Q: The target is a DUF1801 domain-containing protein from Deinococcus cavernae.

Target sequence: MLFTQEEVNQRIQTDYEKLLRILPFEIREALKPVINDSEEVKIRFGRPLKIKHHGKWHKYDLVIRQDHLTDFRSRIDHIRDDNRAGIDGTGHRISRIPSADGKGTDGFNIRIARLYLISD

Starting minibinder: GLKLILNKPYTDQDFKDDLKDWLEIFFDRGGKKEDLPKAIEVFLNWFNKNYVESDDYEPLEVEV

The two are predicted to dock like this:
Amino acid sequence: MLFTQEEVNQRIQTDYEKLLRILPFEIREALKPVINDSEEVKIRFGRPLKIKHHGKWHKYDLVIRQDHLTDFRSRIDHIRDDNRAGIDGTGHRISRIPSADGKGTDGFNIRIARLYLISD
Amino acid sequence: GLKLILNKPYTDQDFKDDLKDWLEIFFDRGGKKEDLPKAIEVFLNWFNKNYVESDDYEPLEVEV
């Protein structure tokens, strides 16, 4: 089924809002102005927030705290046993990052769904 | 051919970047060489489940 460009653009913007709504405030404010150019977000305890733009990671002036992880986790309905989660009705993928001993949470990776031109 | 897709596939460079980040974090937090095999096992299991074995979105075909 083919979609018009307007339908795709509207879907993309709606999906961005659904992601932004569940992010902790400081992370949301960092991502919001750049989300159209963003591919992935790395949220790692004790490390700067990182956002991937056009294949390159950029560090942001926000060191991730435990309250960021707790807040974000509280807004996610369900994390599967394989650490995968999603946002209903969107293509965004959330991956919980286990601690090195496998028993805790060190952070989250968020793959942002958007249009890409790729070759086969 | 070229396609517009809603989600970008994970690449070999993405793996390298994630592995480098995990190693840096492990040692920055005082990780010891003796514990490195376990930490790598945790990383590889997580990466495999979340990027290699995960379902990717089917690309949307767009009128052009």

A: All structures here, and all judgments of whether binding rises, falls or holds, are computed rather than measured.

Q: Is the binder mutant R29S, V42M, K49R predicted to outperform the starting template?

A: No, it underperforms. In the template, R29 forms a salt bridge with target D106 and a hydrogen bond to the target's F45 backbone, V42 rests against target P98 and G102, and K49 against target D82. The mutant cannot be placed reliably, so its contacts are unknown and no single mutation can be blamed.

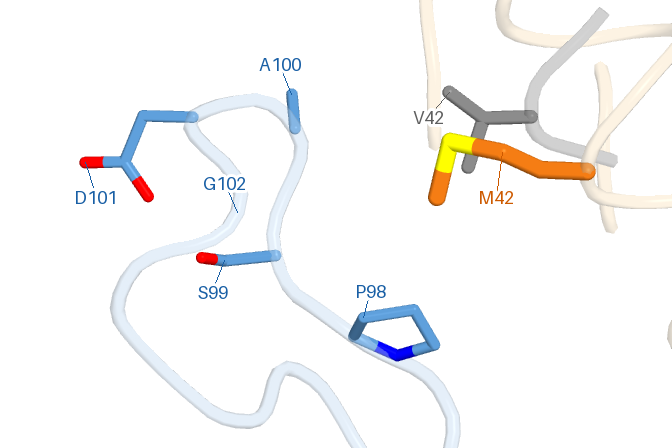
Binder V42M near target P98, A100 and G102, with the old side chain gray, the new one orange and target residues blue. Throughout, dashed lines are the polar contacts of just the one model drawn; some don't hold up in repeat predictions, and the text doesn't count them.

Q: How does E61Y look for binding?

A: Unremarkable, with predicted binding unchanged, so the template stays. Binder E61 pairs through its backbone with target F3, whereas the tyrosine only grazes target M1. Elsewhere, binder K3 gains a salt bridge to target D120 and binder Y51 loses hydrogen bonds, changes that may offset each other.

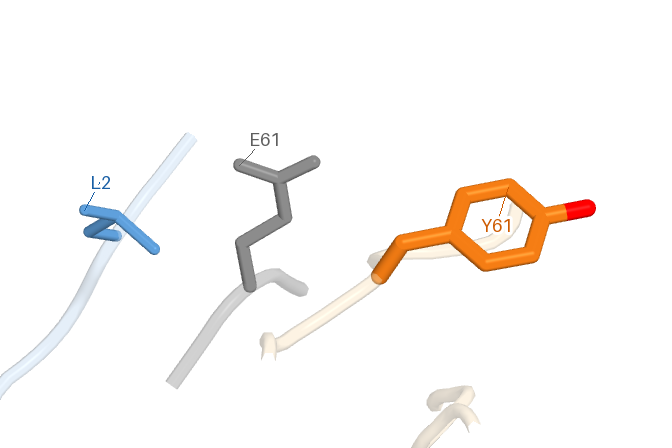
Binder E61Y beside target L2.

Q: State whether K8Y, Y51F and L60M together are favorable or unfavorable.

A: Unfavorable, by prediction. Tyrosine cannot keep binder K8's salt bridge to target E39, and phenylalanine lacks the hydroxyl through which binder Y51 bonds to target E40 and N109. Binder L60 lies against target F3. The polar losses are plausible causes, but the mutant has no dependable pose to confirm them.

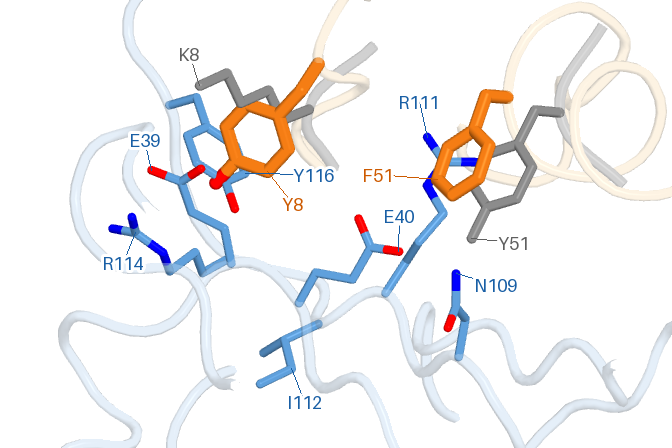
Binder K8Y and Y51F, laid onto the earlier pose, near target E39, E40, N109 and R111.

Q: Does D21N outperform the template?

A: No, it is predicted to underperform. D21, on the binder's first helix, forms salt bridges with target K42 and K50. Asparagine has a similar shape without the charge, so weaker attraction to this basic patch may be responsible, though the mutant's placement is too uncertain to tell.

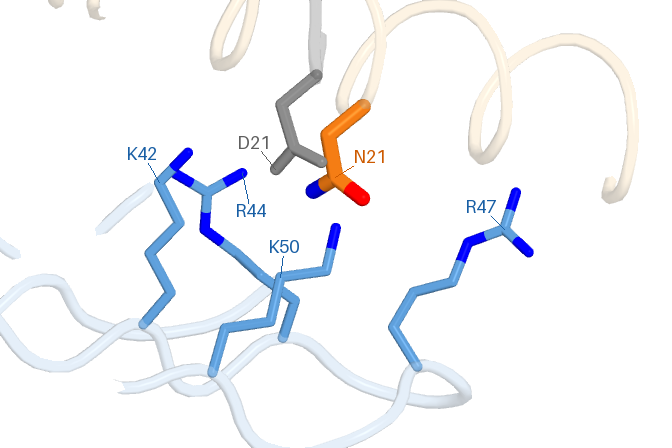
Binder D21N with target K42, R44, R47 and K50.

Q: How does K49R look on its own?

A: Promising: predicted binding improves, and this becomes the template. On the binder's second helix, arginine keeps lysine's contact with target D82 and adds a salt bridge, which may help in this pose. The earlier triple mutant's loss therefore probably involved R29S, V42M or the combination.

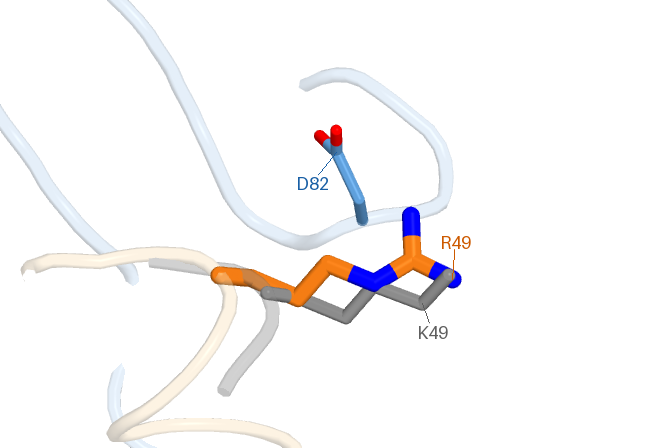
Binder K49R beside target D82.

Q: Is W22Y favorable or unfavorable?

A: Favorable in the prediction, so it is carried forward. W22, on the binder's first helix, sits against target I97 and P98. Tyrosine keeps the I97 contact and hydrogen-bonds to the backbone of target P98 and A100, suggesting that this loop suits a ring with a polar tip. The pose also shifts, with binder G1 pairing with target I118 instead of D120, so the benefit may not be purely local.

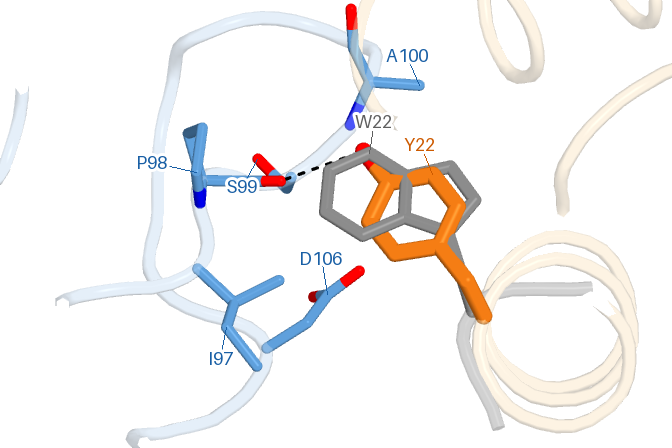
Binder W22Y near target I97, P98 and A100, with the old binder laid onto the new pose.

Q: Does the N7P, K8R mutant outperform the template?

A: Yes, it is predicted to, and both mutations are kept. In the loop after the binder's first strand, N7 touches target E39, while proline lies against target R111. Binder K8 has no stable contact in this template, and arginine only brushes target R111. Proline may stiffen the loop, but these sparse contacts don't explain the gain or divide the credit.

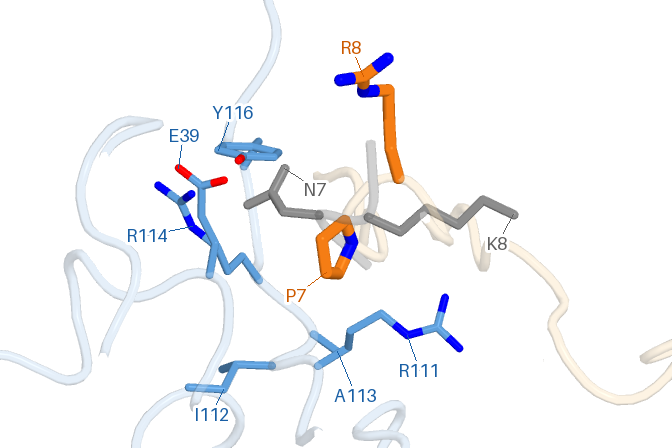
Binder N7P and K8R near target E39, R111 and A113.

Q: How does P7W look?

A: Poor; predicted binding deteriorates. Tryptophan gives up proline's contact with target R111 and leans on target E39, while binder R8 comes close to the like charge of target R111. A compact, rigid residue seems to suit this loop better than a bulky one.

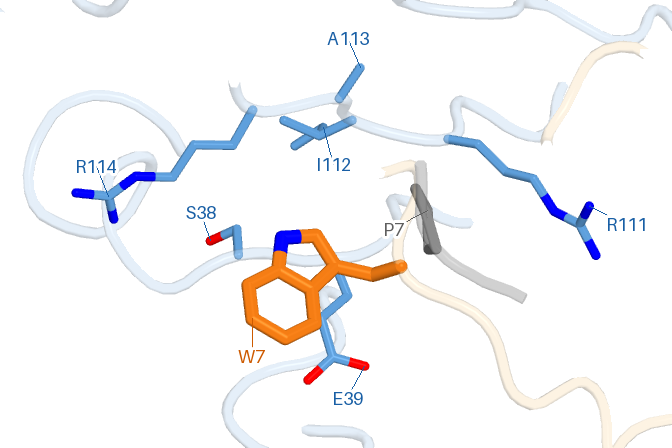
Binder P7W near target E39, R111 and A113.

Q: State whether K3R, P7K and Y57E together are favorable or unfavorable.

A: Unfavorable, as modelled. Binder R3 keeps the backbone pairing with target Y116 and adds contact with target I118. Binder K7 turns from target R111 to E39, and E57, like the tyrosine it replaces, hardly reaches the target. Binder S54 and D56 also lose their bonds to target R84. Losing proline fits the P7W result, but is not isolated here.

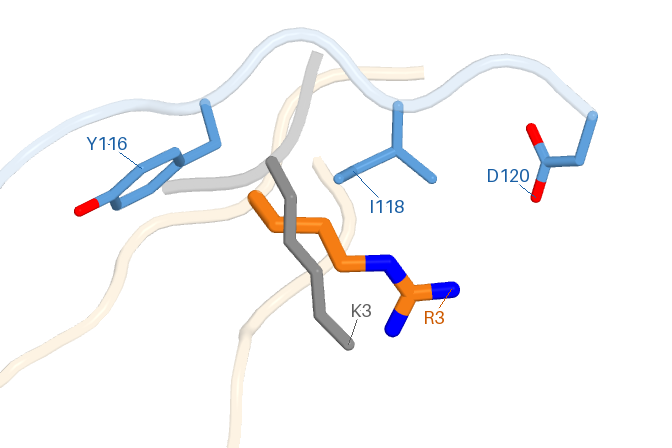
Binder K3R beside target Y116, I118 and D120.

Q: Does the L6F, F26L, R49H mutant outperform the template?

A: No, they are predicted to perform alike, and the template stays. Binder F6 extends leucine's contact with target A113 to R93, R111 and I112, while L26 nearly loses phenylalanine's contact with target A100. Gain and loss may cancel. Binder H49 touches target D82 just as R49 does, the arginine's salt bridge already being absent in this template.

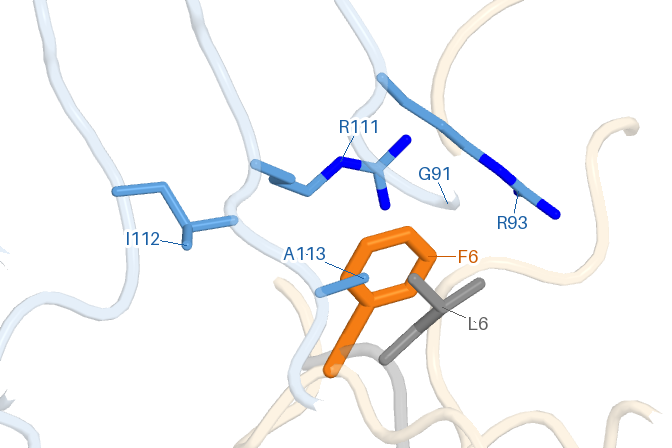
Binder L6F near target R93, R111, I112 and A113.

Q: How do L2K, K3A and R49K look together?

A: Promising: predicted binding improves, and this is the new template. Binder L2 lies against target V8 and L115, whereas K2 pairs its backbone with target I118. Binder A3 trades the old backbone pairing with target Y116 for nonpolar contact with L115 and L117. The binder's first strand thus seems to realign, which may explain the gain. The restored K49 still touches target D82, so arginine there appears dispensable.

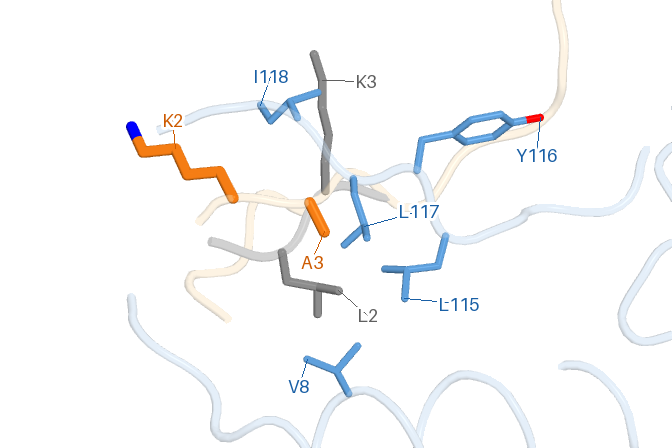
Binder L2K and K3A near target V8, L115, Y116, L117 and I118.

Q: Is the combination P7L, D18L, D21E favorable or unfavorable?

A: Strongly unfavorable, by prediction. In the template, binder P7 rests on target R111 and A113, and D21 is now only marginally in contact. Binder D18 forms salt bridges with target K42 and R44 and a hydrogen bond with N109, none of which a leucine side chain can make. That loss and the missing proline are likely suspects, but no trustworthy pose emerges.

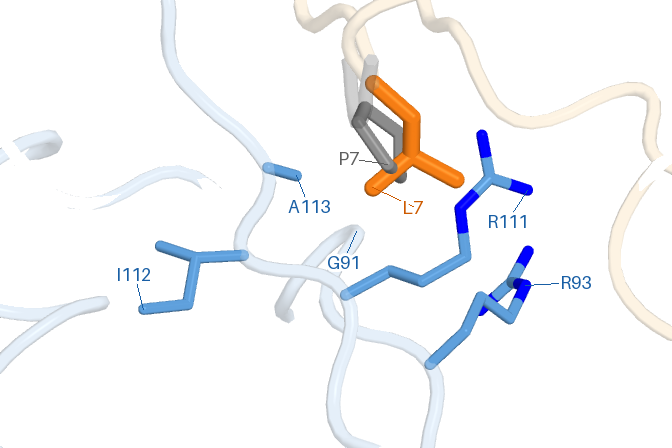
Binder P7L near target R93, R111 and A113.

Q: Does the R8W, N50D, E61I mutant outperform the template?

A: No, it is predicted to underperform. Binder W8 touches target E39, I112 and R114 and makes backbone hydrogen bonds, but forfeits arginine's salt bridge with target E40. Binder D50 keeps the hydrogen bond to target S95 while losing the one to the target's D82 backbone and the contact with R84. Binder I61 loses what were only faint contacts. The new surface apparently fails to repay the lost polar interactions.

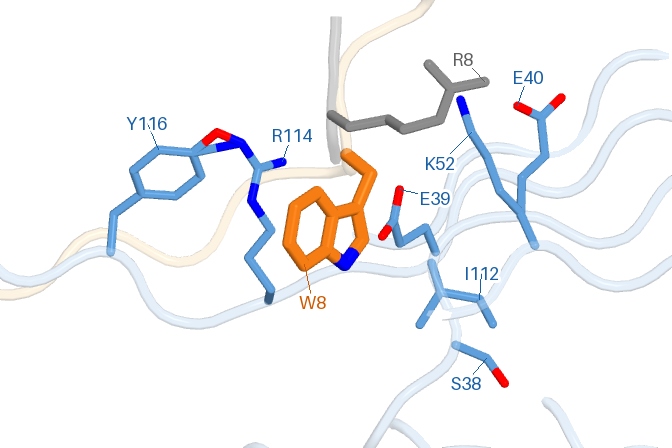
Binder R8W near target E39, E40, I112 and R114.

Q: How do K2I, R8T and E24M look together?

A: Very poor; predicted binding deteriorates sharply. Binder I2 keeps the backbone pairing with target I118 but not the side-chain contact. Binder T8 still touches target E39 but loses the E40 salt bridge, and M24 merely rests against target R47, where glutamate formed a salt bridge. Removing these charge pairs could explain the drop, though neither is tested alone.

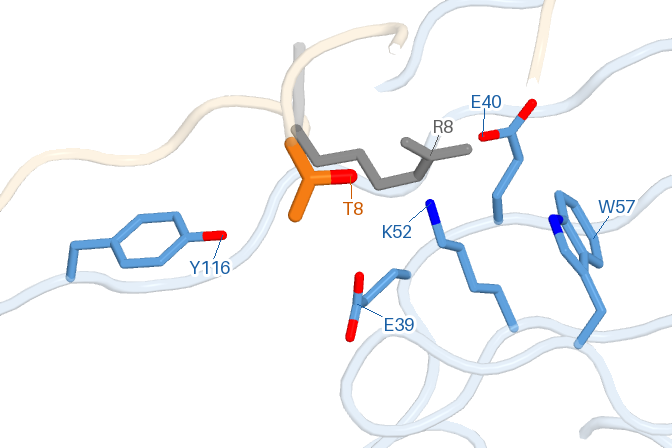
Binder R8T near target E39, E40 and K52.

Q: State whether E53G, E58I and P59E together are favorable or unfavorable.

A: Favorable in the prediction, and all are carried forward. Binder positions 53 and 59 make no lasting target contact before or after. At 58, in the binder's second strand, isoleucine reaches target R11 and T90 where glutamate had no steady partner. Binder E61 also gains backbone pairing with target F3, and binder D55 a salt bridge with target R111. The isoleucine may contribute, but so may the backbone freedom from adding glycine and removing proline.

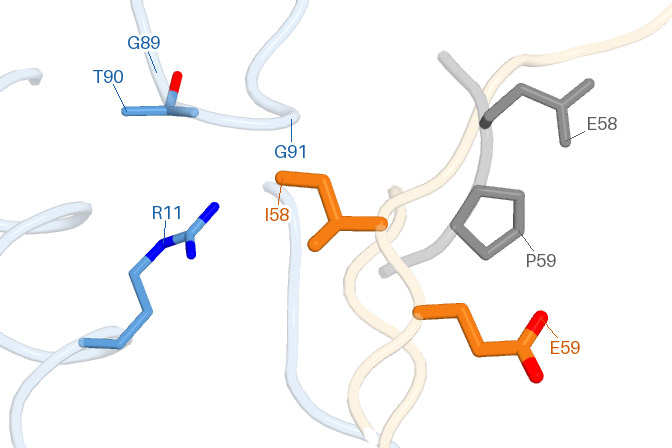
Binder E58I and P59E near target R11 and T90, with the old binder laid onto the new pose.

Q: Does the R29N, Y51T, V62T mutant outperform the template?

A: No, predicted binding is about the same, so the template stays. Binder N29 loses the salt bridge with target D106, T51 loses the hydrogen bond to target N109 and contact with R111, and T62 only skims target V8, which valine rested against. The contacts don't explain why these losses are tolerated.

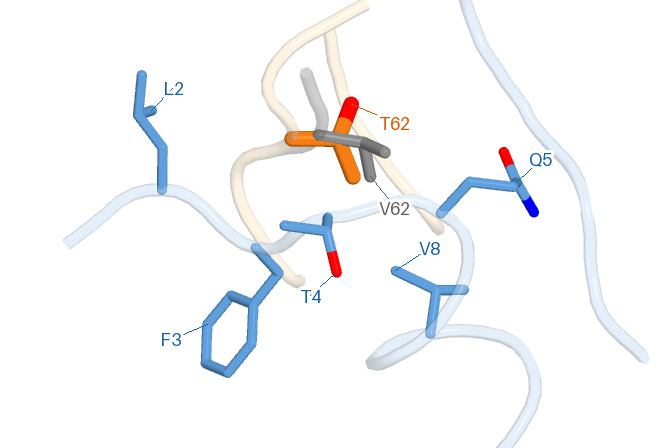
Binder V62T near target L2, F3, Q5 and V8.

Q: Which design is best overall?

A: The template that gained E53G, E58I and P59E, which also carries L2K, K3A, N7P, K8R and W22Y. It has a confidently modelled interface and is predicted to bind far better than the start.

Its sequence: GKALILPRPYTDQDFKDDLKDYLEIFFDRGGKKEDLPKAIEVFLNWFNKNYVGSDDYIELEVEV

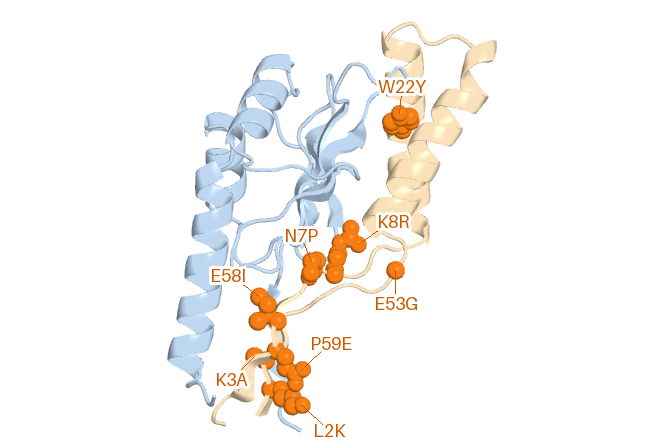
The final complex, with the target pale blue, the binder pale orange and side chains that differ from the start as orange spheres.

Q: What does this target want from a binder?

A: The predictions favor backbone pairing at both ends: binder residues 2, 4 and 6 with target I118, Y116 and R114, and binder 61 and 63 with target F3. Nonpolar side chains at binder 5, 58, 60 and 62 cover target I12, T90, F3 and V8.

In the middle, they favor aromatics that also hydrogen-bond, with binder Y22 and W46 on the target's stretch from S95 to A100, and binder N50 bonding nearby. Charges are best matched locally: binder D18 to target K42 and R44, binder E24 and D28 to target R47, and binder R8 to target E39 and E40. Binder position 7 favors proline, while 49 accepts several side chains, and 29 and 51 tolerate at least one joint substitution.

The predictions argue against bulk at binder 7 and against removing charges at 8, 18, 21 or 24, although only P7W and D21N were tested alone, the latter in the starting design.